# Designing a minibinder against the thioesterase YigI

YigI is a bacterial thioesterase that hydrolyzes medium- and long-chain acyl-CoA. The site considered here combined an exposed β-strand edge, which offered backbone hydrogen bonds, with a neighboring helix and loops, which offered surfaces for side chains. All structures and binding effects below were computed, and none was measured.

Target sequence: MDVGIVLKGCGPGWCETTLALQPRHLQQDAVVHAGVLGTMADHTAGGAGMTLMGAQEYVLTVEYKINLLRPATGSALFCRAEVLKPGSAVTVCESMVYAGSDAGGKLVAKATVTLAVMKKTG

Starting binder sequence: MNMIEELMAMSNEEIAQGFKEAIGDEGADVEVVKKEQVTNEDGDPSVSITVRKPQTPEQKEFLKKYLKNQ

Here is the predicted structure of the unmutated complex.
Amino acid sequence: MDVGIVLKGCGPGWCETTLALQPRHLQQDAVVHAGVLGTMADHTAGGAGMTLMGAQEYVLTVEYKINLLRPATGSALFCRAEVLKPGSAVTVCESMVYAGSDAGGKLVAKATVTLAVMKKTG
Amino acid sequence: MNMIEELMAMSNEEIAQGFKEAIGDEGADVEVVKKEQVTNEDGDPSVSITVRKPQTPEQKEFLKKYLKNQ
């Protein structure tokens, strides 16, 4: 099943995504599952990291630490990720997840995402 | 029960299963390494969850080298 995360835009060291909330994303009381928030934060951070990779490089997430700040509700989520620390082996990003369609909404989650910088073979 | 109380009452394995159920096939197996109640910058309580993604043997070897070289 596709979570439904959609690229809104990206540039050097950043990426933004949106998610139109569906019933499958919600737990009881119409609150968004923590796993959805985590997946959105992780995906968006990967996008931000990729904007700084060379042609023979790609990133894979090792781990992330997510702080669940407020219950997430509404019809959409917006996430912006930025690279905090680029590196030849590891790149660290921060993802900010908002309830709503842009960063004007309530900040509901914040994650630090550790990406391994991998090299393509051949 | 509020979000913090609910999350703190669950085991790490239960939280990881919830992640998988919430995201389906794209949610692939994840490991919840740590869960703790923390204080936000504004003084309010929240929950911090550390999640590790599944790794291939090549990725595991890469990470061992990285950790040794820190």
């Amino acid at each position: 099943m596709d979570v439904g995360i959609v690229l809104k835009g990206c540039g050097p060291g950043w990426c933004e995504t949106t998610l139109a909330l569906q019933p499958r994303h919600l737990q009881q009381d119409a609150v968004v599952h923590a796993g959805v928030l985590g997946t959105m934060a992780d995906h968006t951070a990967g996008g931000a990291g990729m904007t700084l990779m060379g042609a023979q490089e790609y990133v894979l997430t090792v781990e992330y630490k997510i702080n669940l700040l407020r219950p997430a509700t509404g019809s959409a989520l917006f996430c912006r990720a930025e690279v905090l620390k680029p590196g030849s082996a590891v790149t660290v990003c921060e993802s900010m997840v908002y309830a709503g369609s842009d960063a004007g909404g309530k900040l509901v989650a914040k994650a630090t995402v550790t990406l391994a910088v991998m090299k393509k073979t051949g | 029960m509020n979000m913090i109380e609910e999350l703190m009452a669950m085991s790490n394995e239960e939280i990881a299963q919830g992640f998988k159920e919430a995201i389906g096939d794209e949610g692939a197996d994840v490991e919840v390494v740590k869960k703790e109640q923390v204080t936000n910058e504004d003084g309010d309580p929240s929950v911090s969850i550390t999640v590790r993604k599944p790794q291939t043997p090549e990725q595991k070897e890469f990470l061992k080298k990285y950790l040794k070289n820190q």

The 70-residue binder laid its second strand along that edge, pairing Val47, Ile49 and Val51 with target Leu68, Ile66 and Tyr64, while its three helices covered the surrounding surface. Each mutant was made from the best design so far and compared with it. Substitutions came in threes, so the explanations are inferences. Residues belong to the binder unless identified as the target's.

## The paired strand and its flanking helices

Following Ser46Met/Ser48Val/Ile49Val, the complex was predicted to be far less stable. In the starting strand, Ser46 had rested against target Leu69, Ser48 had hydrogen-bonded to target Asn67, and Ile49 had packed against target Leu68. Valine cannot make serine's side-chain hydrogen bond and offers less surface than isoleucine. Either change could have mattered, but the mutant could not be placed reliably on the target.

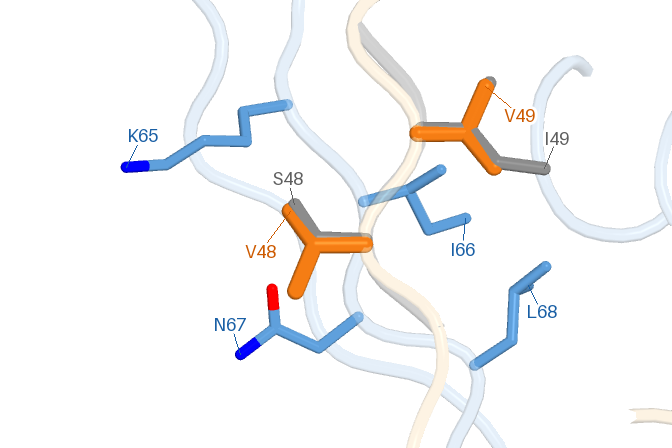
Ile49Val and Ser48Val near target Lys65, Ile66, Asn67 and Leu68, with old side chains gray, new ones orange and target residues blue. Each close-up shows one of several predicted models, with close polar atoms joined by dashes; the discussion ignores those that don't recur across predictions.

In our computational screen, Phe19Met/Arg52Lys/Leu63Ile was predicted to weaken binding. Met19, in the second helix, still covered target Ala34 and Gly35, but Lys52 lost arginine's salt bridge to target Glu63 despite keeping the charge. In the third helix, residue 63 shifted from target Val62 to target Ala116, and Phe62 and Tyr66 lost packing. A new hydrogen bond from Glu6 to target Gln27 apparently did not compensate.

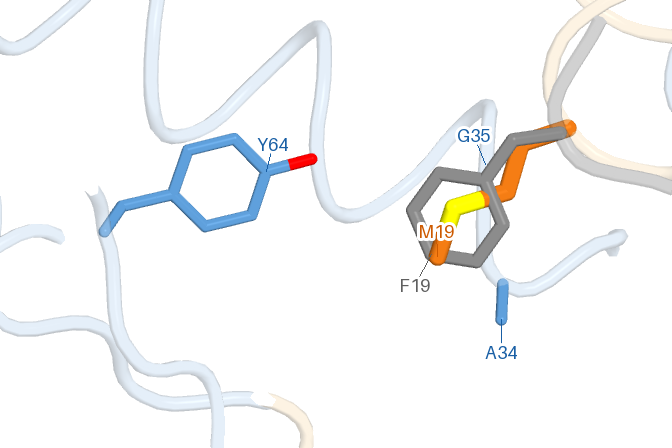
Phe19Met beside target Ala34, Gly35 and Tyr64.

With Ala22Val/Arg52Met/Gln55Leu, the binder was expected to bind less avidly. Val22 kept alanine's contact with target His33 and also reached target Val36. However, Met52 gave up the salt bridge to target Glu63, and Leu55 lost a loop hydrogen bond to the backbone of target Thr61. Neither nonpolar replacement found much packing in exchange.

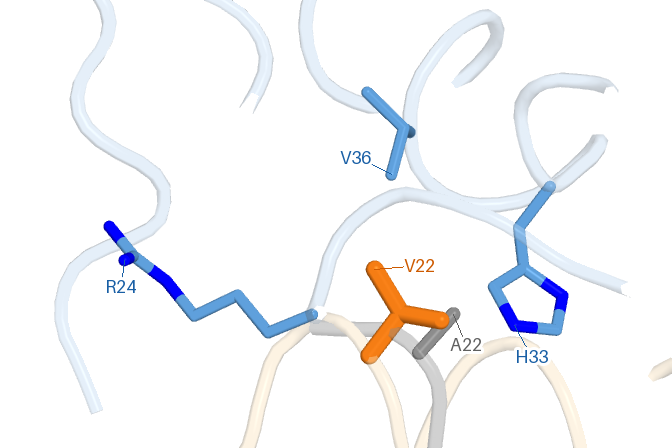
Ala22Val beside target Arg24, His33 and Val36.

The Met3Lys/Glu41Pro/Arg52Leu mutant's predicted grip on the target was looser than before. Met3, in the first helix, had lain across target Leu68, Arg70 and Pro71, whereas the charged Lys3 turned to target Gln27 and Val31. Pro41 and Leu52 forfeited salt bridges to target Lys110 and Glu63, respectively, and Ser48 lost its hydrogen bond.

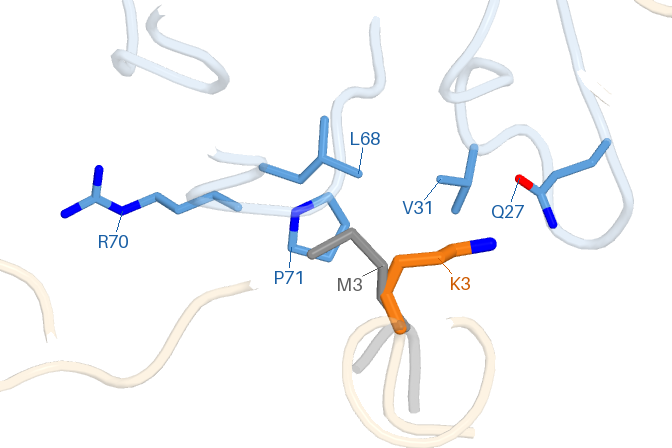
Met3Lys among target Gln27, Val31, Leu68, Arg70 and Pro71.

According to the prediction, Val47Ala/Val51Phe/Leu63Glu made the binder worse at holding the target. Both valines had paired with the target's strand, and Leu63 had leaned on target Val62. No dependable bound arrangement emerged. Plausibly, alanine supported the strand less well, phenylalanine crowded target Tyr64, or glutamate suited its surroundings poorly.

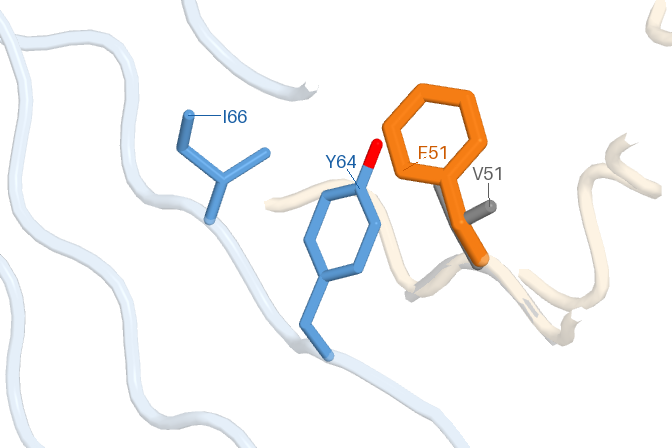
Val51Phe beside target Tyr64 and Ile66.

## Charged and polar contacts around the strand

Following Glu41Asp/Arg52Lys/Tyr66Glu, the modelled complex was less stable. Asp41 lost the salt bridge to target Lys110, and Lys52 again only grazed target Glu63, suggesting that reach and geometry mattered as well as charge. Glu66 touched target Ala89 where tyrosine had covered target Val90, and Phe62 came away from target Ala116.

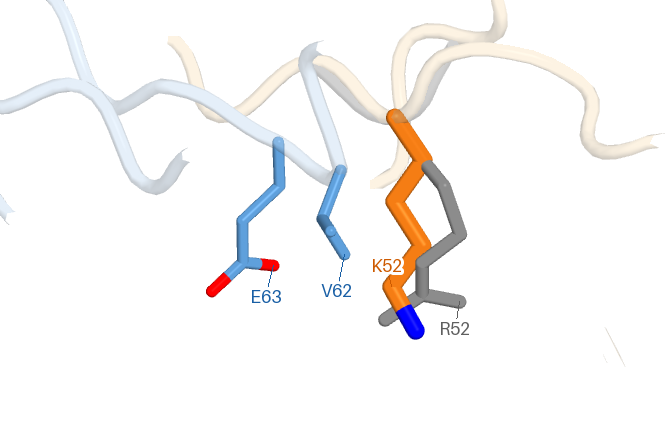
Arg52Lys beside target Val62 and Glu63.

Our screen predicted that Ala22Asn/Ser48Ala/Leu63Lys would weaken binding. Ala48 lacked the hydroxyl that had bonded to target Asn67. Yet Asn22 added a hydrogen bond to target His33, Lys63 a salt bridge to target Glu63, and Glu36 another to target Lys65. The contacts alone did not explain this result, although new polar pairs do not always repay the cost of shedding water.

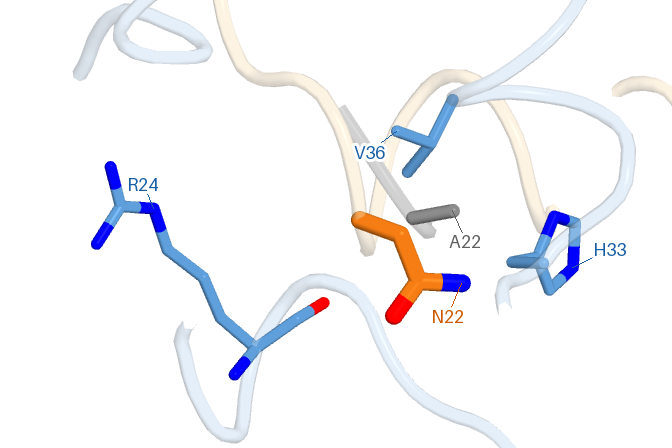
Ala22Asn beside target Arg24, His33 and Val36.

With Met3Gly/Glu26Asn/Thr50Ile, the binder was predicted to bind less avidly. Asn26 removed a negative charge near target Asp2, and Ile50 packed against target Lys65, which threonine had only brushed. Both looked helpful, so the likelier cost was Gly3, which abandoned methionine's packing and is also a poor helix former.

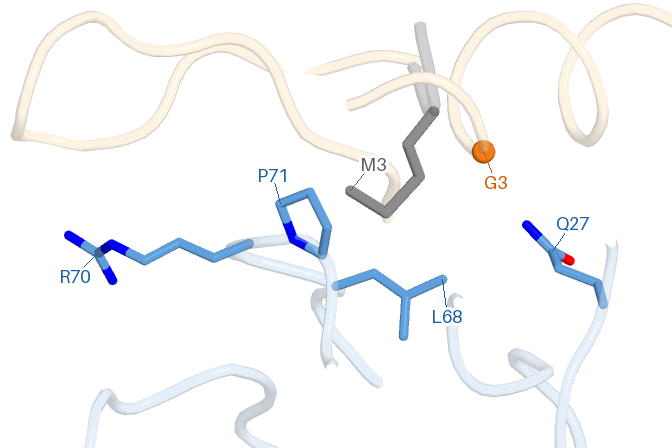
Met3Gly near target Gln27, Leu68, Arg70 and Pro71.

The Ile4Thr/Val38Ile/Glu41Asp mutant's computed grip was tighter than before, and it replaced the starting binder as the best design so far. In the first strand, the larger Ile38 settled against target Asn67, which valine had scarcely reached. Loop residue 41 switched its salt bridge from target Lys110 to target Arg70, while residue 4 stayed out of contact. Elsewhere, Asn40 gained packing and a backbone hydrogen bond at target Leu69, and Glu58 met target Met118. Asp41 had found no partner in the earlier mutant, so its role seemed to depend on context.

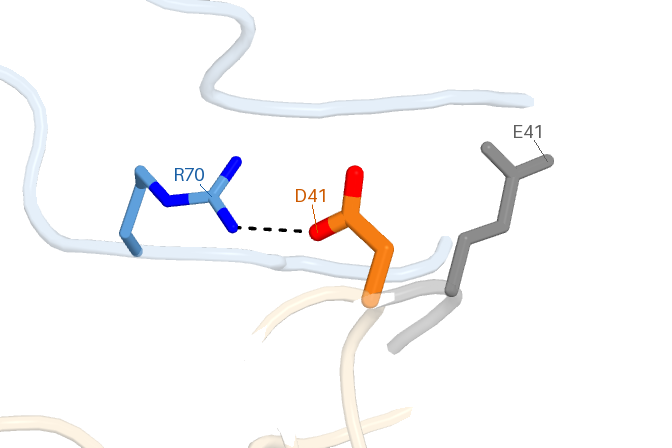
Glu41Asp beside target Arg70, with the old binder laid onto the new pose.

## The helices and the ends of the paired strand

According to the prediction, Leu7Ala/Glu58Arg/Gln59Arg made the binder far worse at holding the target. In the third helix, Glu58 and Gln59 had together covered target Met118 and Leu60, while Leu7 had only skimmed target Leu68. Adjacent arginines may have suited that nonpolar patch poorly, or Leu7 may have supported the binder's fold. The mutant's placement was too uncertain to tell.

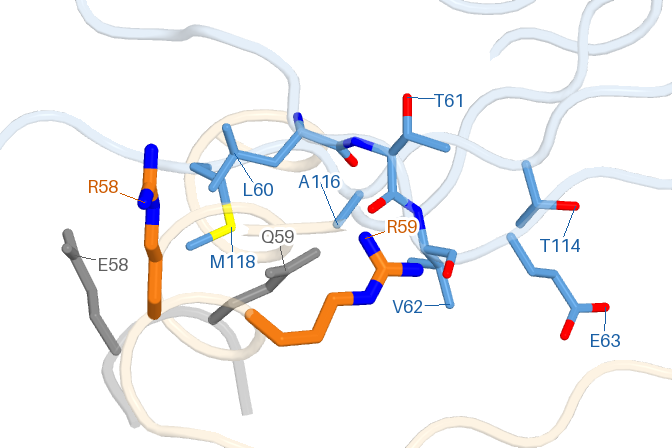
Gln59Arg and Glu58Arg near target Leu60, Thr61, Val62 and Met118, with the mutant laid onto the earlier design's pose.

Following Ser46His/Val51Thr/Phe62Met, the complex was computed to be much less stable. Ser46 had touched target Leu69, Val51 had paired and packed with target Tyr64, and Phe62 had only grazed target Val117 in this design. Threonine resembles valine in shape but would bring a hydroxyl to a nonpolar contact. Without a trustworthy bound model, that explanation remained a guess.

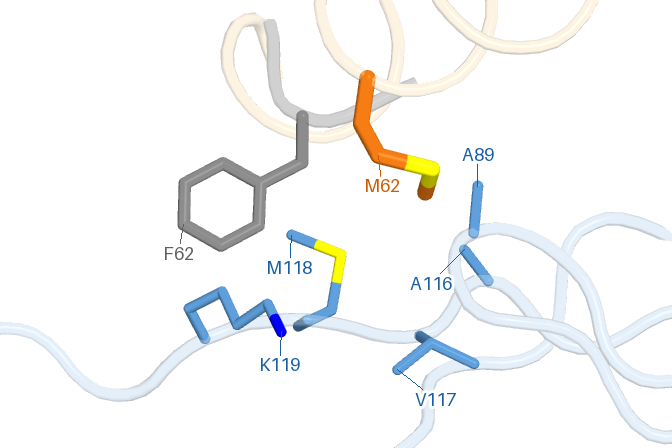
Phe62Met near target Ala89, Ala116, Val117 and Met118.

In our computational screen, Arg52Tyr/Glu58Trp/Phe62Met was predicted to weaken binding. Tyr52 packed against target Glu63, which Arg52 only brushed in the best design so far. Trp58 lost the contact with target Met118, however, and Met62 made no lasting contact, suggesting a less engaged third helix.

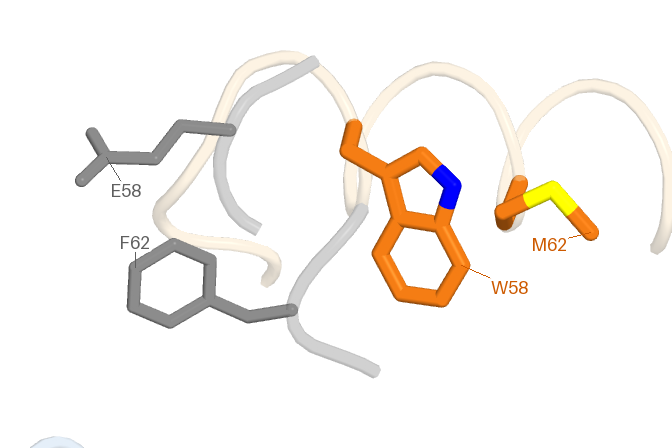
Phe62Met and Glu58Trp, with the old binder laid onto the new pose and no target residue near enough to draw.

With Phe19Leu/Arg52Asn/Glu58Trp, the binder was expected to bind far less avidly. Leu19 kept target Gly35 but lost target Ala34. Asn52 remained as marginal as arginine had been, and Trp58 this time retained target Met118. The clearest change was thus at position 19, where a flat ring may have covered the small target residues better than a branched side chain.

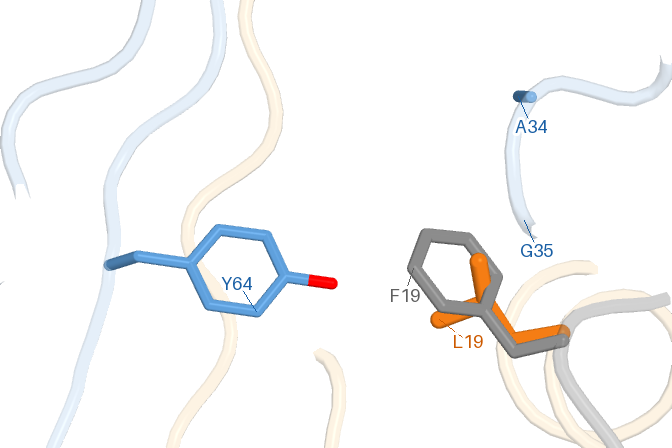
Phe19Leu beside target Ala34, Gly35 and Tyr64.

The Asp41Glu/Val51Ile/Gln59Gly mutant's modelled grip was looser than before. Glu41 returned from target Arg70 to target Lys110, while Ile51 preserved valine's contacts with target Tyr64. Gly59 had no side chain to lay against target Leu60 and Met118, and Glu58 lost its packing too. These losses may have outweighed a regained hydrogen bond from Gln55 to the backbone of target Thr61.

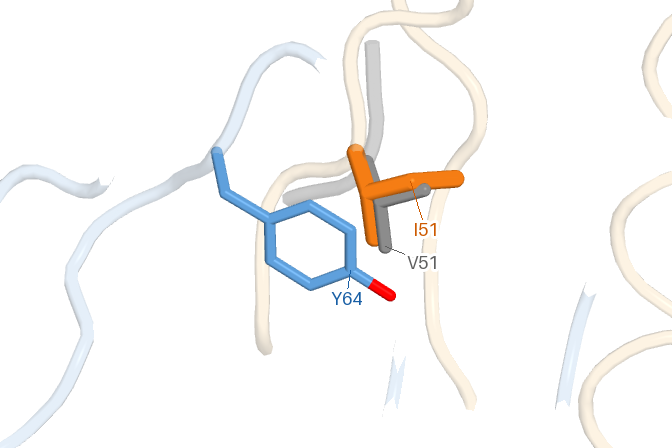
Val51Ile beside target Tyr64.

According to the prediction, Phe19Leu/Glu21Arg/Asp42Tyr left the binder much worse at holding the target. Leu19 again lost target Ala34, and residue 21 had no steady partner in either form. Tyr42 replaced a loop salt bridge to target Arg70 with packing against target Leu69 and Arg70. Asp41 also left that arginine for target Lys110, and Ser46 and Ile49 lost packing, so the disturbance appeared to extend into the strand.

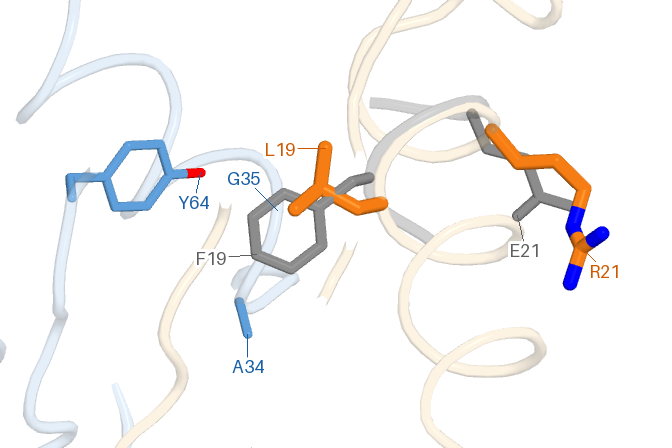
Phe19Leu and Glu21Arg with target Ala34, Gly35 and Tyr64.

## The loop after the paired strand and the outer helices

Following Asp29Thr/Ser46Ala/Lys53Leu, the predicted complex was more stable, and this mutant became the best design so far. Leu53 surrendered lysine's salt bridge to target Asp42, but kept the packing against target Thr61 and the backbone bond to target Val62, and added contact with target Tyr64. An uncharged side chain may have sat more comfortably beside that ring. Ala46 still touched target Leu69, residue 29 remained off the interface, and Gly24 gained a backbone hydrogen bond with target Met1.

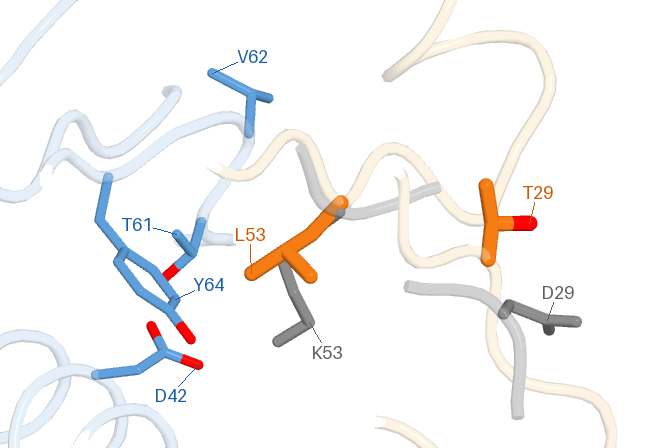
Lys53Leu and Asp29Thr with target Asp42, Thr61, Val62 and Tyr64.

Our screen predicted that Glu6Ala/Ala46Gln/Phe62Gln would weaken binding greatly. Phe62 had by now nestled among target Val62, Ala89, Val90 and Ala116. Gln62 kept only target Ala89 from that group, and its hydrogen bond to the backbone of target Val117 was probably a poor exchange. Gln46 lost its packing against target Leu69, Ala6 gave up a glancing contact, and Gly24, Ile38 and Asn40 also lost interactions.

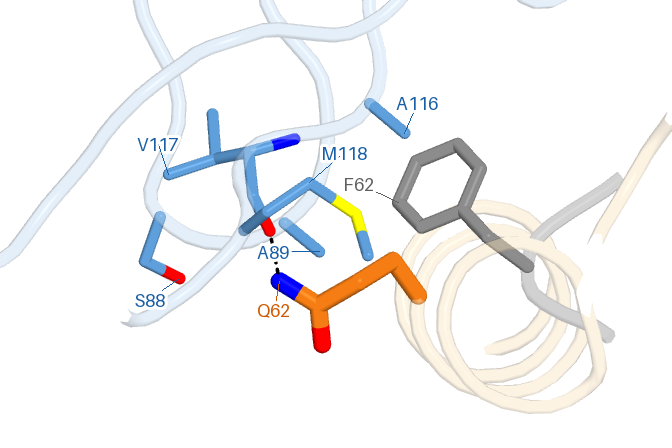
Phe62Gln near target Ala89, Ala116, Val117 and Met118, with the old binder laid onto the new pose.

With Leu7Phe/Arg52Thr/Leu67Val, the binder was predicted to bind much less avidly. The larger Phe7 gained packing against target Ala34 and Leu68, while Val67 lost only a faint contact. Arg52 had been both packing against and salt-bridging target Glu63 in the best design so far, and the short Thr52 did neither. That was a plausible cost, along with the loss of the backbone bond from Gly24.

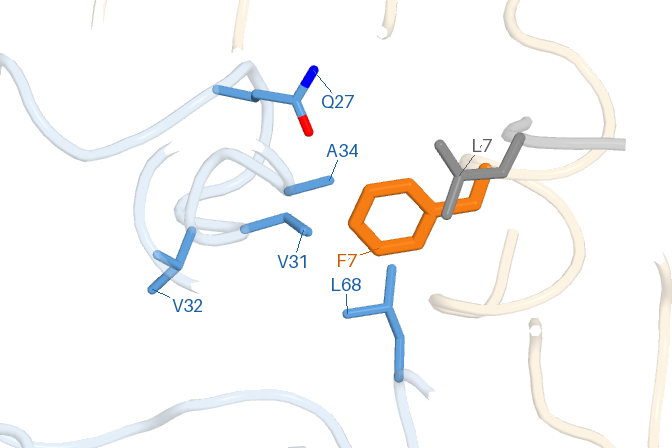
Leu7Phe among target Gln27, Val31, Val32, Ala34 and Leu68.

The Asn2Ser/Leu53Gln/Gln55Lys mutant's predicted grip was tighter than before, and its substitutions were kept. Gln53 exchanged leucine's packing and backbone bond for hydrogen bonds to target Thr39 and Tyr64. Lys55, replacing a glutamine that then lacked a steady partner, formed a salt bridge with target Asp42. The loop thus seemed to divide the work, reaching the acid from position 55 while keeping position 53 neutral. Residue 2 stayed out of contact, while Glu6 bonded to target Gln28 and Glu58 met target Tyr58.

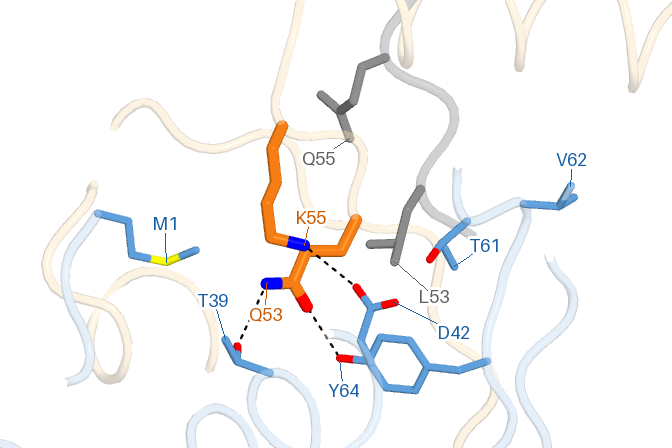
Leu53Gln and Gln55Lys near target Thr39, Asp42, Thr61 and Tyr64.

## The whole interface

This last mutant was the best design overall, with far better predicted binding than the start. It carried Asn2Ser/Ile4Thr/Asp29Thr/Val38Ile/Glu41Asp/Ser46Ala/Lys53Gln/Gln55Lys.

Final binder sequence: MSMTEELMAMSNEEIAQGFKEAIGDEGATVEVVKKEQITNDDGDPAVSITVRQPKTPEQKEFLKKYLKNQ

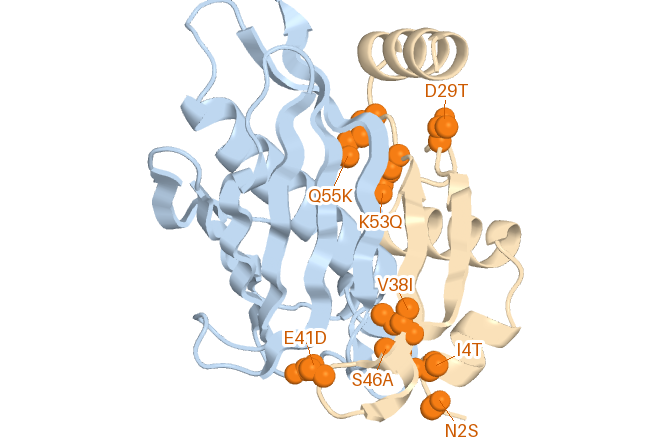
The final complex, with the target pale blue, the binder pale orange and side chains that differ from the start as orange spheres.

No substitution was tested alone, so the lessons rest on patterns. The predictions favored a paired strand built on β-branched, nonpolar residues at 47, 49 and 51, with a small residue at 46 and serine at 48 facing target Asn67. They favored arginine at 52 beside target Glu63: every mutant replacing it fared worse, although its salt bridge came and went. Around the strand, they favored hydrophobic cover from Met3 over target Leu68 and Pro71, Phe19 over target Ala34 and Gly35, Ile38 against target Asn67, and Phe62 and Leu63 near target Ala116 and Val62.

In the loops, the predictions favored well-placed polar groups: aspartates at 41 and 42 for target Arg70, a neutral residue such as glutamine at 53 for target Thr39 and Tyr64, and lysine at 55 for target Asp42. They argued against glycine at helix contacts, paired arginines at 58 and 59, removing either interface phenylalanine, and giving up an established polar contact for a nonpolar side chain that finds nothing to pack against.